Mutating an antibody Fv against a DsrE family protein

The surface we are looking at belongs to a DsrE family protein. It is a stretch of helices with loop residues alongside, and it mixes aliphatic side chains, tyrosines and charged groups. An antibody Fv covers it. Every structure and every outcome here is computed, and none is measured in an assay.

Here is the target: MKQLIILVTTLNMENLVAITDIFDGARAASDDYHVEIILTGESGIIATLQAAENGLDVKLMYSIYESMRTAKSSGVKINICERSIEWCNLNNNKLIPEIDSIVSSQYIMERSTPDTYVVYL

And here is the starting Fv: VH: EVQLVQSGAEVKKPGSSVKVSCKASGGTFSDYGYSWVRQAPGQGLEWMGVIDRYYDFINYAQKFQGRVTITADESTSTAYMELSSLRSEDTAVYYCARTRPFSYNLHAFLYWGQGTLVTVSS VL: NFMLTQPHSVSESPGKTVTISCTRSSGDIGRNYVQWYQQRPGSAPTTVIYDDNKRLSGVPDRFSGSIDSSSNSASLTISGLKTEDEADYYCQSEDSSLLIGVFGGGTKLTVL

Predicted starting complex, target first:
């Protein structure tokens, strides 16, 4: 089965459907691919366990977290870039358990093999 | 079918502790949150605390902080609530309640246990 | 910390419609989900509505939930009242900063 890496950089926090479609799409793709989502840039903000403290809409975040949980139950891996943690100021935050690992730029480059599809979102 | 089956009624003396069990069936135990809610005779419902093993989260109502301990045993699919330093005003029916799977709204209870009467008398 | 205030009792005739209110004392009720539970005498509560307006499977569609931001309240509406609907009804919401549940005081529905 081929590898699919989905790099997520920016999210429109006013468009819940666009956000949950990423995770629902990853879940669907897991029938045919080993799927990994990597949160980069501004998208890392959704990894915070402290949504209210970060001024986020709690109902929105609950929906996002549930879509991530559902994707993971189908075998999707969800990682966050260490630089994304820095950009989103999450060093003193607890991360949601849906995050499997904190990864580096070197990790992403090492995963770039002929059998790997990479999609930038 | 989802069922939450609680341990039987208990009579306790003031100053002692009680531990109530809630055995869950239907689904994977760790996919859900489990809350404890009590109801004193003739009174309304009062939330006590929650455990979610997937999220690895435990929280208590301020009123019970320091006296309540909520735990879970995944191998037996059982949640527990222990209330210490019992007083007569702790006489109540104690309920467990379960969320939908994968929910971060830990207070959206979909299924309830049958209740456990705890009577605290001298 | 906030309170959810419900009328102590409501009554209505079979076949009619009743609305039970649930008013939040502080903070916007629309920012947190509201649940509704039914409790018949001598029985454990059962869930009727979760996440503001979703019916639990098996709950008749004559039960509905709604939010009114202008009055800072939630409502449970029961149409086509049946005698079996006679019960206590509790609303419930969340304090998302403290991650705690808060119940309303309960409403006794009598079907005359």
């Amino acid at each position: 089965m081929k590898q699919l890496i989905i790099l997520v950089t920016t999210l429109n926090m006013e468009n819940l459907v666009a956000i949950t479609d990423i995770f629902d799409g990853a879940r669907a793709a897991s029938d045919d691919y080993h799927v990994e989502i990597i949160l980069t840039g501004e998208s890392g903000i959704i990894a915070t366990l402290q949504a209210a403290e970060n001024g986020l809409d709690v109902k929105l975040m609950y929906s996002i977290y549930e879509s991530m949980r559902t994707a993971k139950s189908s075998g999707v891996k969800i990682n966050i870039c260490e630089r994304s943690i820095e950009w989103c100021n999450l060093n003193n935050n607890k991360l949601i358990p849906e995050i499997d690992s904190i990864v580096s730029s070197q990790y992403i480059m090492e995963r770039s093999t002929p059998d790997t599809y990479v999609v930038y979102l | 079918e989802v069922q939450l089956v609680q341990s039987g009624a208990e009579v306790k003396k003031p100053g002692s502790s009680v531990k109530v069990s809630c055995k869950a069936s239907g689904g994977t135990f760790s996919d859900y949150g489990y809350s404890w809610v009590r109801q004193a005779p003739g009174q309304g419902l009062e939330w006590m605390g929650v455990i979610d093993r997937y999220y690895d989260f435990i929280n208590y109502a301020q009123k019970f902080q320091g006296r309540v301990t909520i735990t879970a045993d995944e191998s037996t699919s059982t949640a527990y609530m222990e209330l210490s330093s019992l007083r007569s005003e702790d006489t109540a029916v104690y309920y467990c309640a379960r969320t939908r799977p994968f929910s971060y709204n830990l207070h959206a209870f979909l299924y309830w246990g049958q209740g456990t009467l705890v009577t605290v008398s001298s | 910390n906030f309170m959810l205030t419900q009328p102590h009792s409501v009554s209505e005739s079979p076949g009619k419609t009743v609305t039970i209110s649930c008013t939040r004392s502080s903070g916007d009720i629309g920012r947190n989900y509201v649940q509704w539970y039914q409790q018949r005498p001598g029985s454990a509560p059962t869930t009727v509505i979760y996440d503001d307006n979703k019916r639990l499977s098996g709950v008749p569609d004559r039960f509905s939930g709604s939010i009114d931001s202008s009055s800072n309240s939630a409502s449970l509406t029961i149409s086509g009242l049946k005698t079996e609907d006679e019960a206590d009804y509790y609303c419930q919401s969340e304090d998302s900063s403290l991650l705690i549940g808060v119940f309303g005081g309960g409403t006794k529905l009598t079907v005359l």

Numbering runs sequentially along each chain, without an antibody numbering scheme. At the start, heavy-chain CDR-H2 lies against target L49 and P97, CDR-H3 meets target Y62, Y65, E66, R69 and E98, and the light chain reaches target K59 and Y62. A script picks the mutations, and each mutant is built on and compared with the best design so far, which we call the incumbent.

1. We begin with light-chain S97->F in CDR-L3, where the serine only grazes target A52. One would expect this mutant, compared with the starting design, to bind the target more tightly, and it becomes the incumbent. The phenylalanine rests against target A52 and E53, probably covering surface that serine is too small to reach. Salt bridges also appear elsewhere, from heavy-chain D56 to target K94 and from light-chain R31 to target D57, so the benefit may not be purely local.

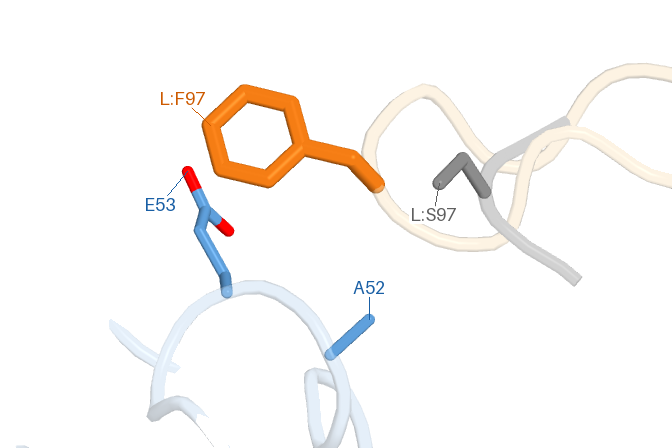
Light-chain S97->F is shown beside target A52 and E53, with the old side chain gray, the new one orange and the target's residues blue. These views use one predicted model apiece and draw its polar contacts as dashes; the text follows the consensus of the predictions, so the two can differ.

2. Next, light-chain F97->D replaces that ring on target A52 and E53 with a carboxylate. Following this mutation, the Fv is predicted to bind far more weakly, and we keep F97. The aspartate hardly reaches either residue. It likely pays both for the lost packing and for bringing negative charge near target E53.

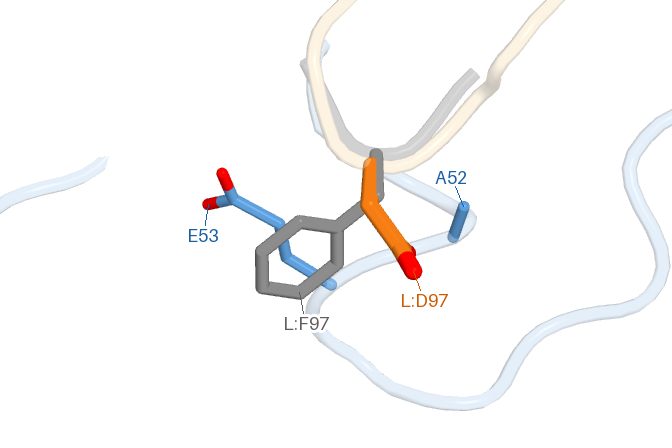
Light-chain F97->D is shown with target A52 and E53.

3. Light-chain Y33->Q changes a CDR-L1 tyrosine that leans on target K59 and Y62. The computed outcome is a large loss of binding, so Y33 stays. The mutant cannot be placed reliably on the target, which leaves us no new contacts to inspect. Plausibly, a flexible amide cannot replace a flat ring as a support for the lysine's long side chain.

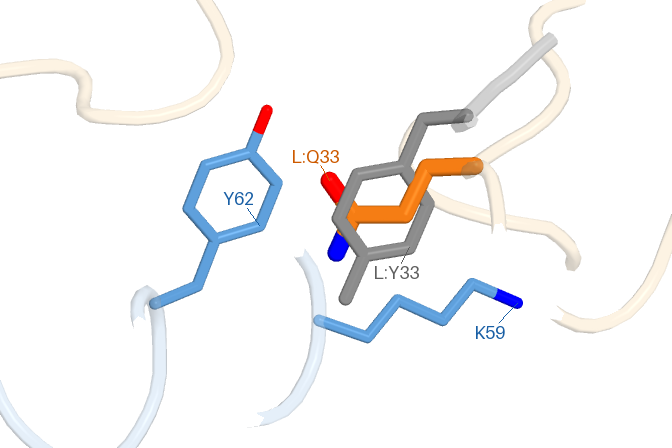
Light-chain Y33->Q is shown with target K59 and Y62.

4. Now take heavy-chain N105->M in CDR-H3, where the asparagine sits against target Y62. In the prediction, this mutation strengthens binding, and we carry it forward. The Fv shifts its pose, and the methionine settles on target V58. Heavy-chain Y55 gains packing with target Y65 and I96 and a hydrogen bond to R69, while heavy-chain Y104 gives up hydrogen bonds to target E98 and the Y65 backbone. A nonpolar side chain suits a valine neighbour, though the rearrangement may matter as much.

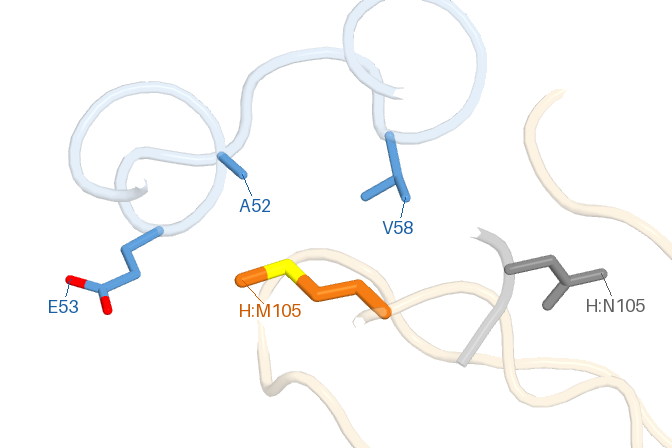
Heavy-chain N105->M is shown with target A52, E53 and V58, the old binder laid onto the new pose.

5. Next door, heavy-chain Y104->V replaces a tyrosine lying on target L49 and Y65. One would expect this mutant to bind about as tightly as the incumbent, which stays in place. The valine contacts target Y62 and Y65. At this stage, a smaller nonpolar group apparently does comparable work.

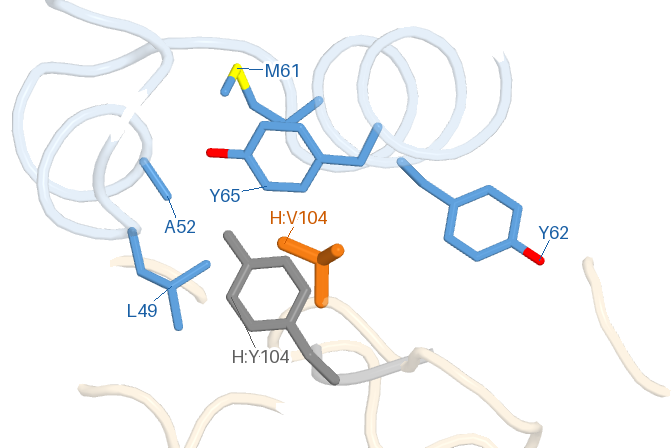
Heavy-chain Y104->V is shown among target L49, A52, M61, Y62 and Y65.

6. This mutant combines heavy-chain Y54->L and F102->Y with light-chain F97->S. Heavy-chain Y54 lies against target P97 and E98 and hydrogen-bonds to E98, heavy-chain F102 rests on target R69, and light-chain F97 has no consistent contact in the current pose. Following these mutations, the Fv is predicted to bind much more weakly, and none is kept. L54 falls out of steady contact, Y102 still meets target R69, and S97 brushes target A52 and E53. Heavy-chain Y55 also loses its packing with target Y65 and I96 and its hydrogen bond to R69. Disruption of CDR-H2 is a reasonable suspect, but the mutations are not separated here.

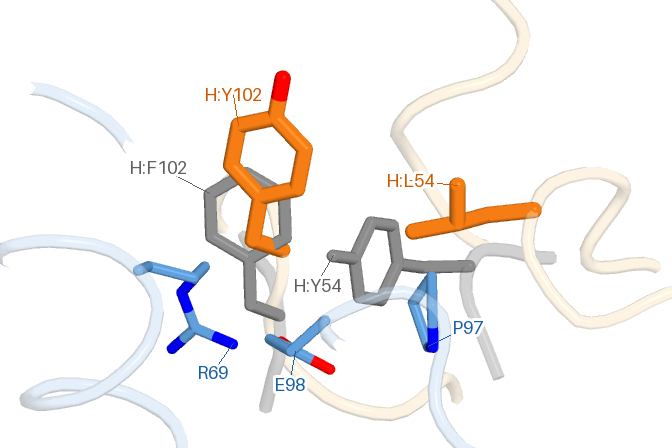
Heavy-chain Y54->L and F102->Y are shown with target R69, P97 and E98.

7. Heavy-chain D56->Y changes the CDR-H2 aspartate that forms a salt bridge with target K94. The modelled outcome is a loss of binding, so the incumbent stands. The tyrosine lies against K94 without the charge pairing, and heavy-chain M105 slips off target V58. This lysine seems to prefer a compact polar partner to a bulky ring.

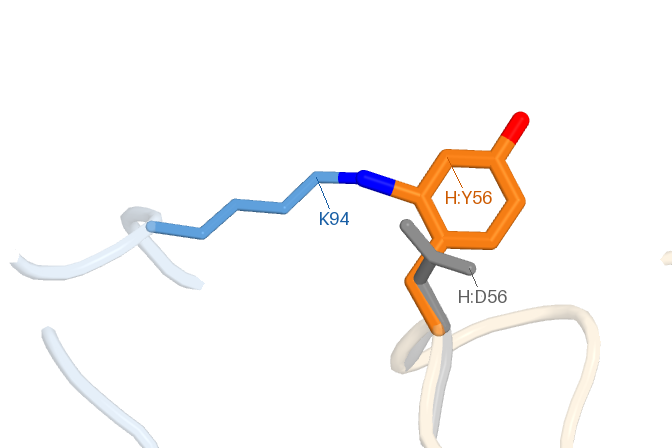
Heavy-chain D56->Y is shown with target K94.

8. With heavy-chain S103->L, we turn to a CDR-H3 serine that only skims target Y62. As modelled, the mutation greatly weakens binding, and S103 stays. The leucine does pack against Y62, but heavy-chain Y55 loses its packing with target Y65, I96 and E98. The extra bulk may buy a local contact at the cost of unseating CDR-H2.

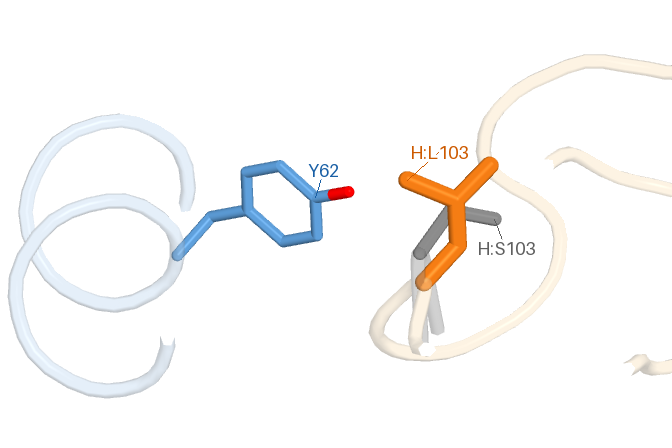
Heavy-chain S103->L is shown with target Y62.

9. Light-chain L99->F enlarges a CDR-L3 leucine that has no lasting contact with the target. One would expect this mutant to bind about as tightly as the incumbent, and we keep L99. The ring reaches target A52, and heavy-chain M105 picks up target L49. Added contacts, then, need not improve predicted binding, and these do not tell us why.

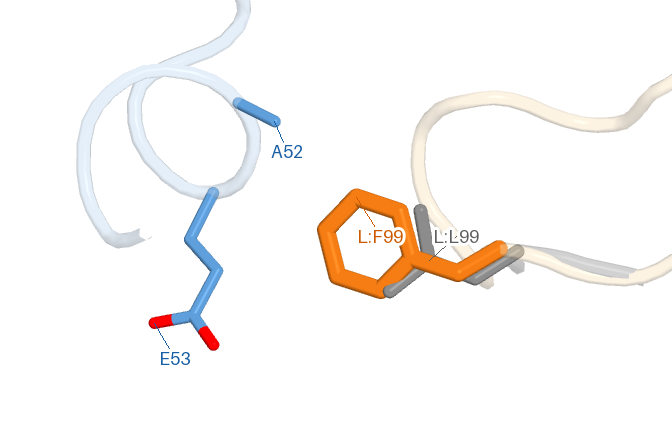
Light-chain L99->F is shown with target A52 and E53.

10. Here heavy-chain T99->E and F102->Y come with light-chain R31->Q. T99 makes no steady contact, F102 lies on target R69, and R31 lightly touches target G55, L56, D57 and K59. Following these mutations, the Fv is predicted to bind more strongly, and all three enter the incumbent. E99 still makes no steady contact, Y102 remains on target R69, and Q31 grazes target D57 and K59. The contacts do not explain the gain, and no single mutation can take the credit.

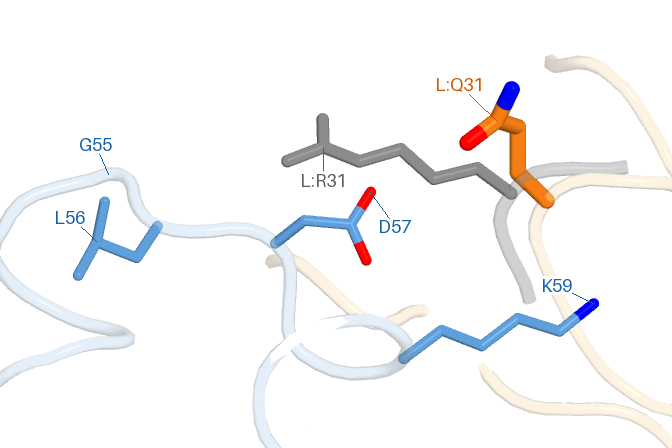
Light-chain R31->Q is shown with target G55, L56, D57 and K59.

11. Heavy-chain Y102->N is paired with light-chain N32->R. The tyrosine rests on target R69, while N32 just reaches target K59. The predicted outcome is a large loss of binding, and both mutations are dropped. No trustworthy pose emerges, so we can only speculate: removing the ring from target R69 could hurt, and so could placing a positive charge near target K59.

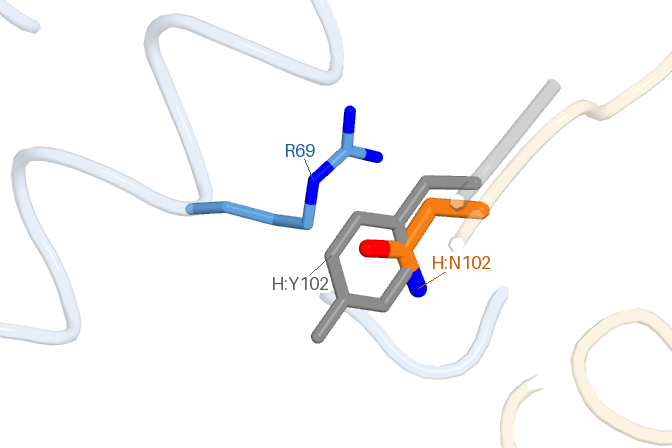
Heavy-chain Y102->N is shown with target R69.

12. Heavy-chain H107->D alters a CDR-H3 histidine with no regular target contact. By the computation, this mutation sharply weakens binding, so H107 remains. The aspartate hydrogen-bonds to target Y62, but heavy-chain Y104 loses target V58, and heavy-chain L106 loses target V58 and Y62. The new polar contact is probably a poor trade for that nonpolar packing.

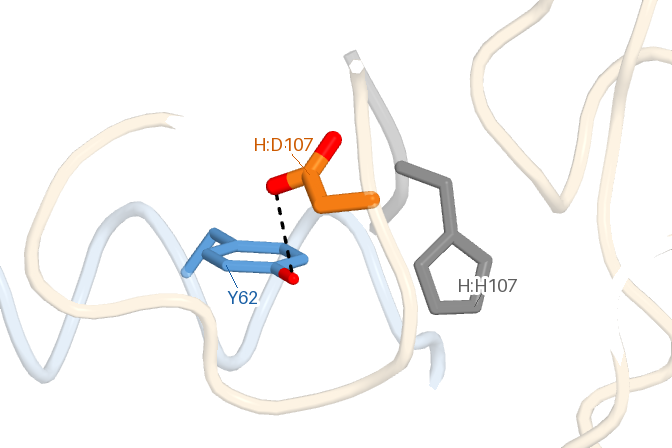
Heavy-chain H107->D is shown with target Y62.

13. Now heavy-chain Y55->P, Y102->L and M105->F arrive together. Y55 nestles against target L49, Y65, I96, P97 and E98, with hydrogen bonds to R69 and E98. Y102 lies on target R69, and M105 at this point only brushes target L49 and V58. One would expect this mutant to bind far more weakly than the incumbent, and it is set aside. The pose shifts, leaving P55 with only target P97, L102 on target Y62 and Y65, and F105 across target V58, M61, Y62 and Y65. Losing the Y55 network may outweigh the new packing, although any of the three mutations could contribute.

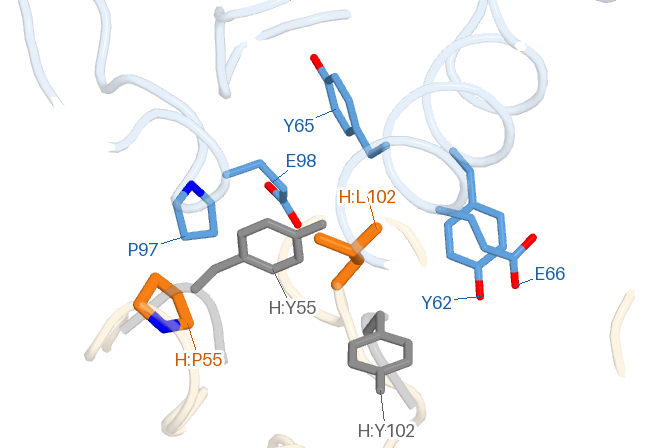
Heavy-chain Y55->P and Y102->L are shown with target Y62, Y65, E66, P97 and E98, the old binder laid onto the new pose.

14. Consider heavy-chain D56->Q with heavy-chain F109->L. D56 holds its salt bridge to target K94, and F109 has no steady contact. Following these mutations, the Fv is predicted to bind more strongly, and both are carried forward. The glutamine hydrogen-bonds to target K94, including through backbone, while L109 stays out of regular contact. Set beside mutant 7, this suggests that K94 can be served by hydrogen bonds without an opposite charge. An indirect effect of L109 on CDR-H3 is also possible.

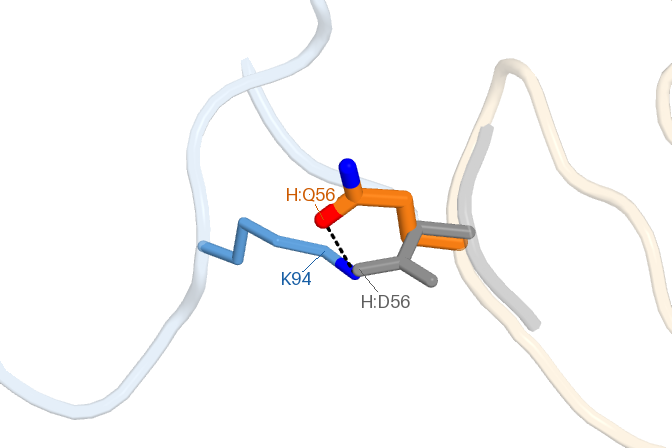
Heavy-chain D56->Q is shown with target K94.

15. Heavy-chain Y55->R and Y102->R exchange two tyrosines for arginines. Y55 has the contacts we saw before, plus a backbone hydrogen bond with target K94, and Y102 sits on target R69. The computed outcome is a large loss of binding, so both tyrosines stay. R55 retains only target L49 and P97, R102 still lies against target R69, and heavy-chain Y104 loses target V58 and M61. Lost hydrogen bonds and repulsion near R69 are both plausible causes, and we cannot tell them apart.

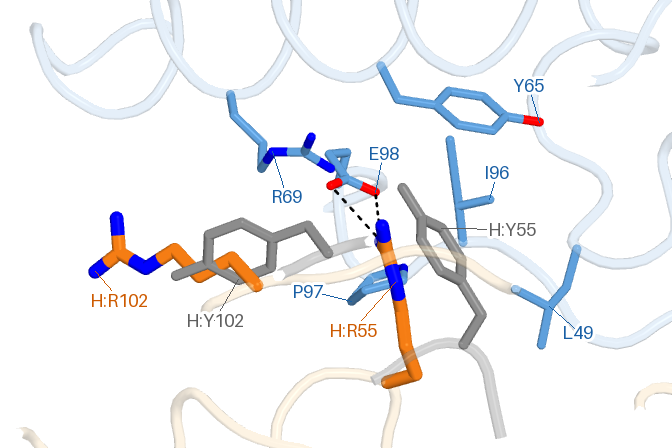
Heavy-chain Y55->R and Y102->R are shown with target L49, Y65, R69, I96, P97 and E98.

16. Heavy-chain Y55->F comes with light-chain L99->V. Y55 packs from target L49 across to E98 and hydrogen-bonds to R69 and E98, whereas L99 only skims target A52 and V58. In the prediction, this pair greatly weakens binding, and neither is kept. The pose shifts, F55 holds only target L49 and I96, and V99 has no steady contact. Since phenylalanine lacks just the hydroxyl, that group likely helps to position the Fv, though the light-chain mutation may share the blame.

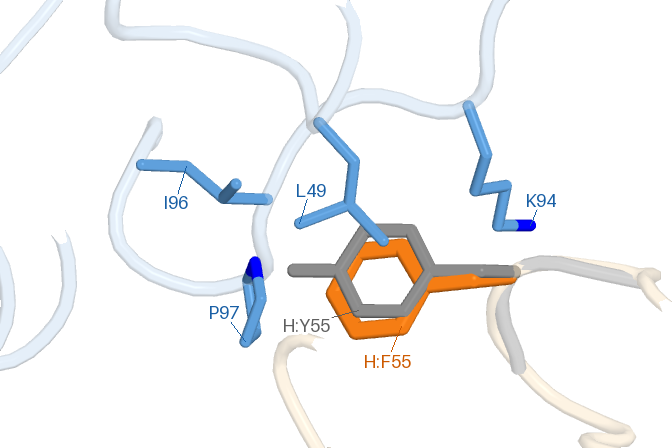
Heavy-chain Y55->F is shown with target L49, K94, I96 and P97, the old binder laid onto the new pose.

The best design overall is mutant 14. It carries heavy-chain D56->Q, T99->E, F102->Y, N105->M and F109->L, along with light-chain R31->Q and S97->F. It is predicted to bind far better than the starting Fv, through a confidently modelled interface.

Here is its sequence: VH: EVQLVQSGAEVKKPGSSVKVSCKASGGTFSDYGYSWVRQAPGQGLEWMGVIDRYYQFINYAQKFQGRVTITADESTSTAYMELSSLRSEDTAVYYCARERPYSYMLHALLYWGQGTLVTVSS VL: NFMLTQPHSVSESPGKTVTISCTRSSGDIGQNYVQWYQQRPGSAPTTVIYDDNKRLSGVPDRFSGSIDSSSNSASLTISGLKTEDEADYYCQSEDSFLLIGVFGGGTKLTVL

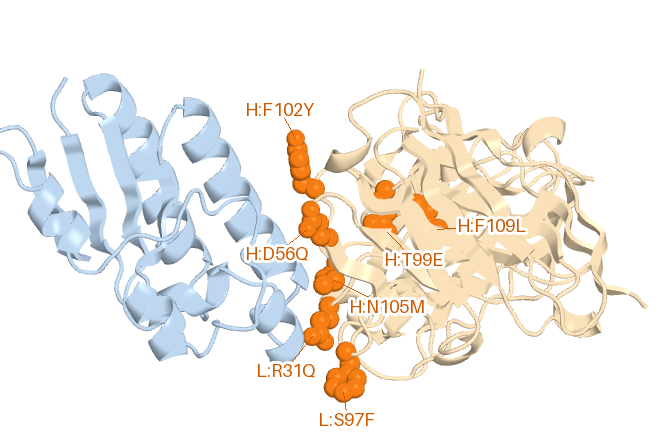
The whole final complex is shown with the target pale blue, the binder pale orange and the side chains that differ from the start as orange spheres.

So what does this target want? The predictions favor tyrosine at heavy-chain 55, spanning target L49, Y65 and the I96 to E98 loop and hydrogen-bonding to R69 and E98. Every mutant that replaces it fares far worse, though each carries other mutations too. Beside it, they favor heavy-chain Y54 on target P97 and E98, and a polar, nonaromatic partner for target K94 at heavy-chain 56.

On the helices, they favor nonpolar packing from heavy-chain 104 to 106 around target V58 and Y62, with methionine at 105 and some latitude in size at 104. The favored designs also keep an aromatic ring at heavy-chain 102 against target R69, and light-chain Y33 against target K59. Phenylalanine is preferred at light-chain 97, although its direct contact does not persist.

The predictions argue against an acid at light-chain 97 near target E53, and against leucine at heavy-chain 103 or aspartate at heavy-chain 107, where a new contact with target Y62 comes with lost packing elsewhere.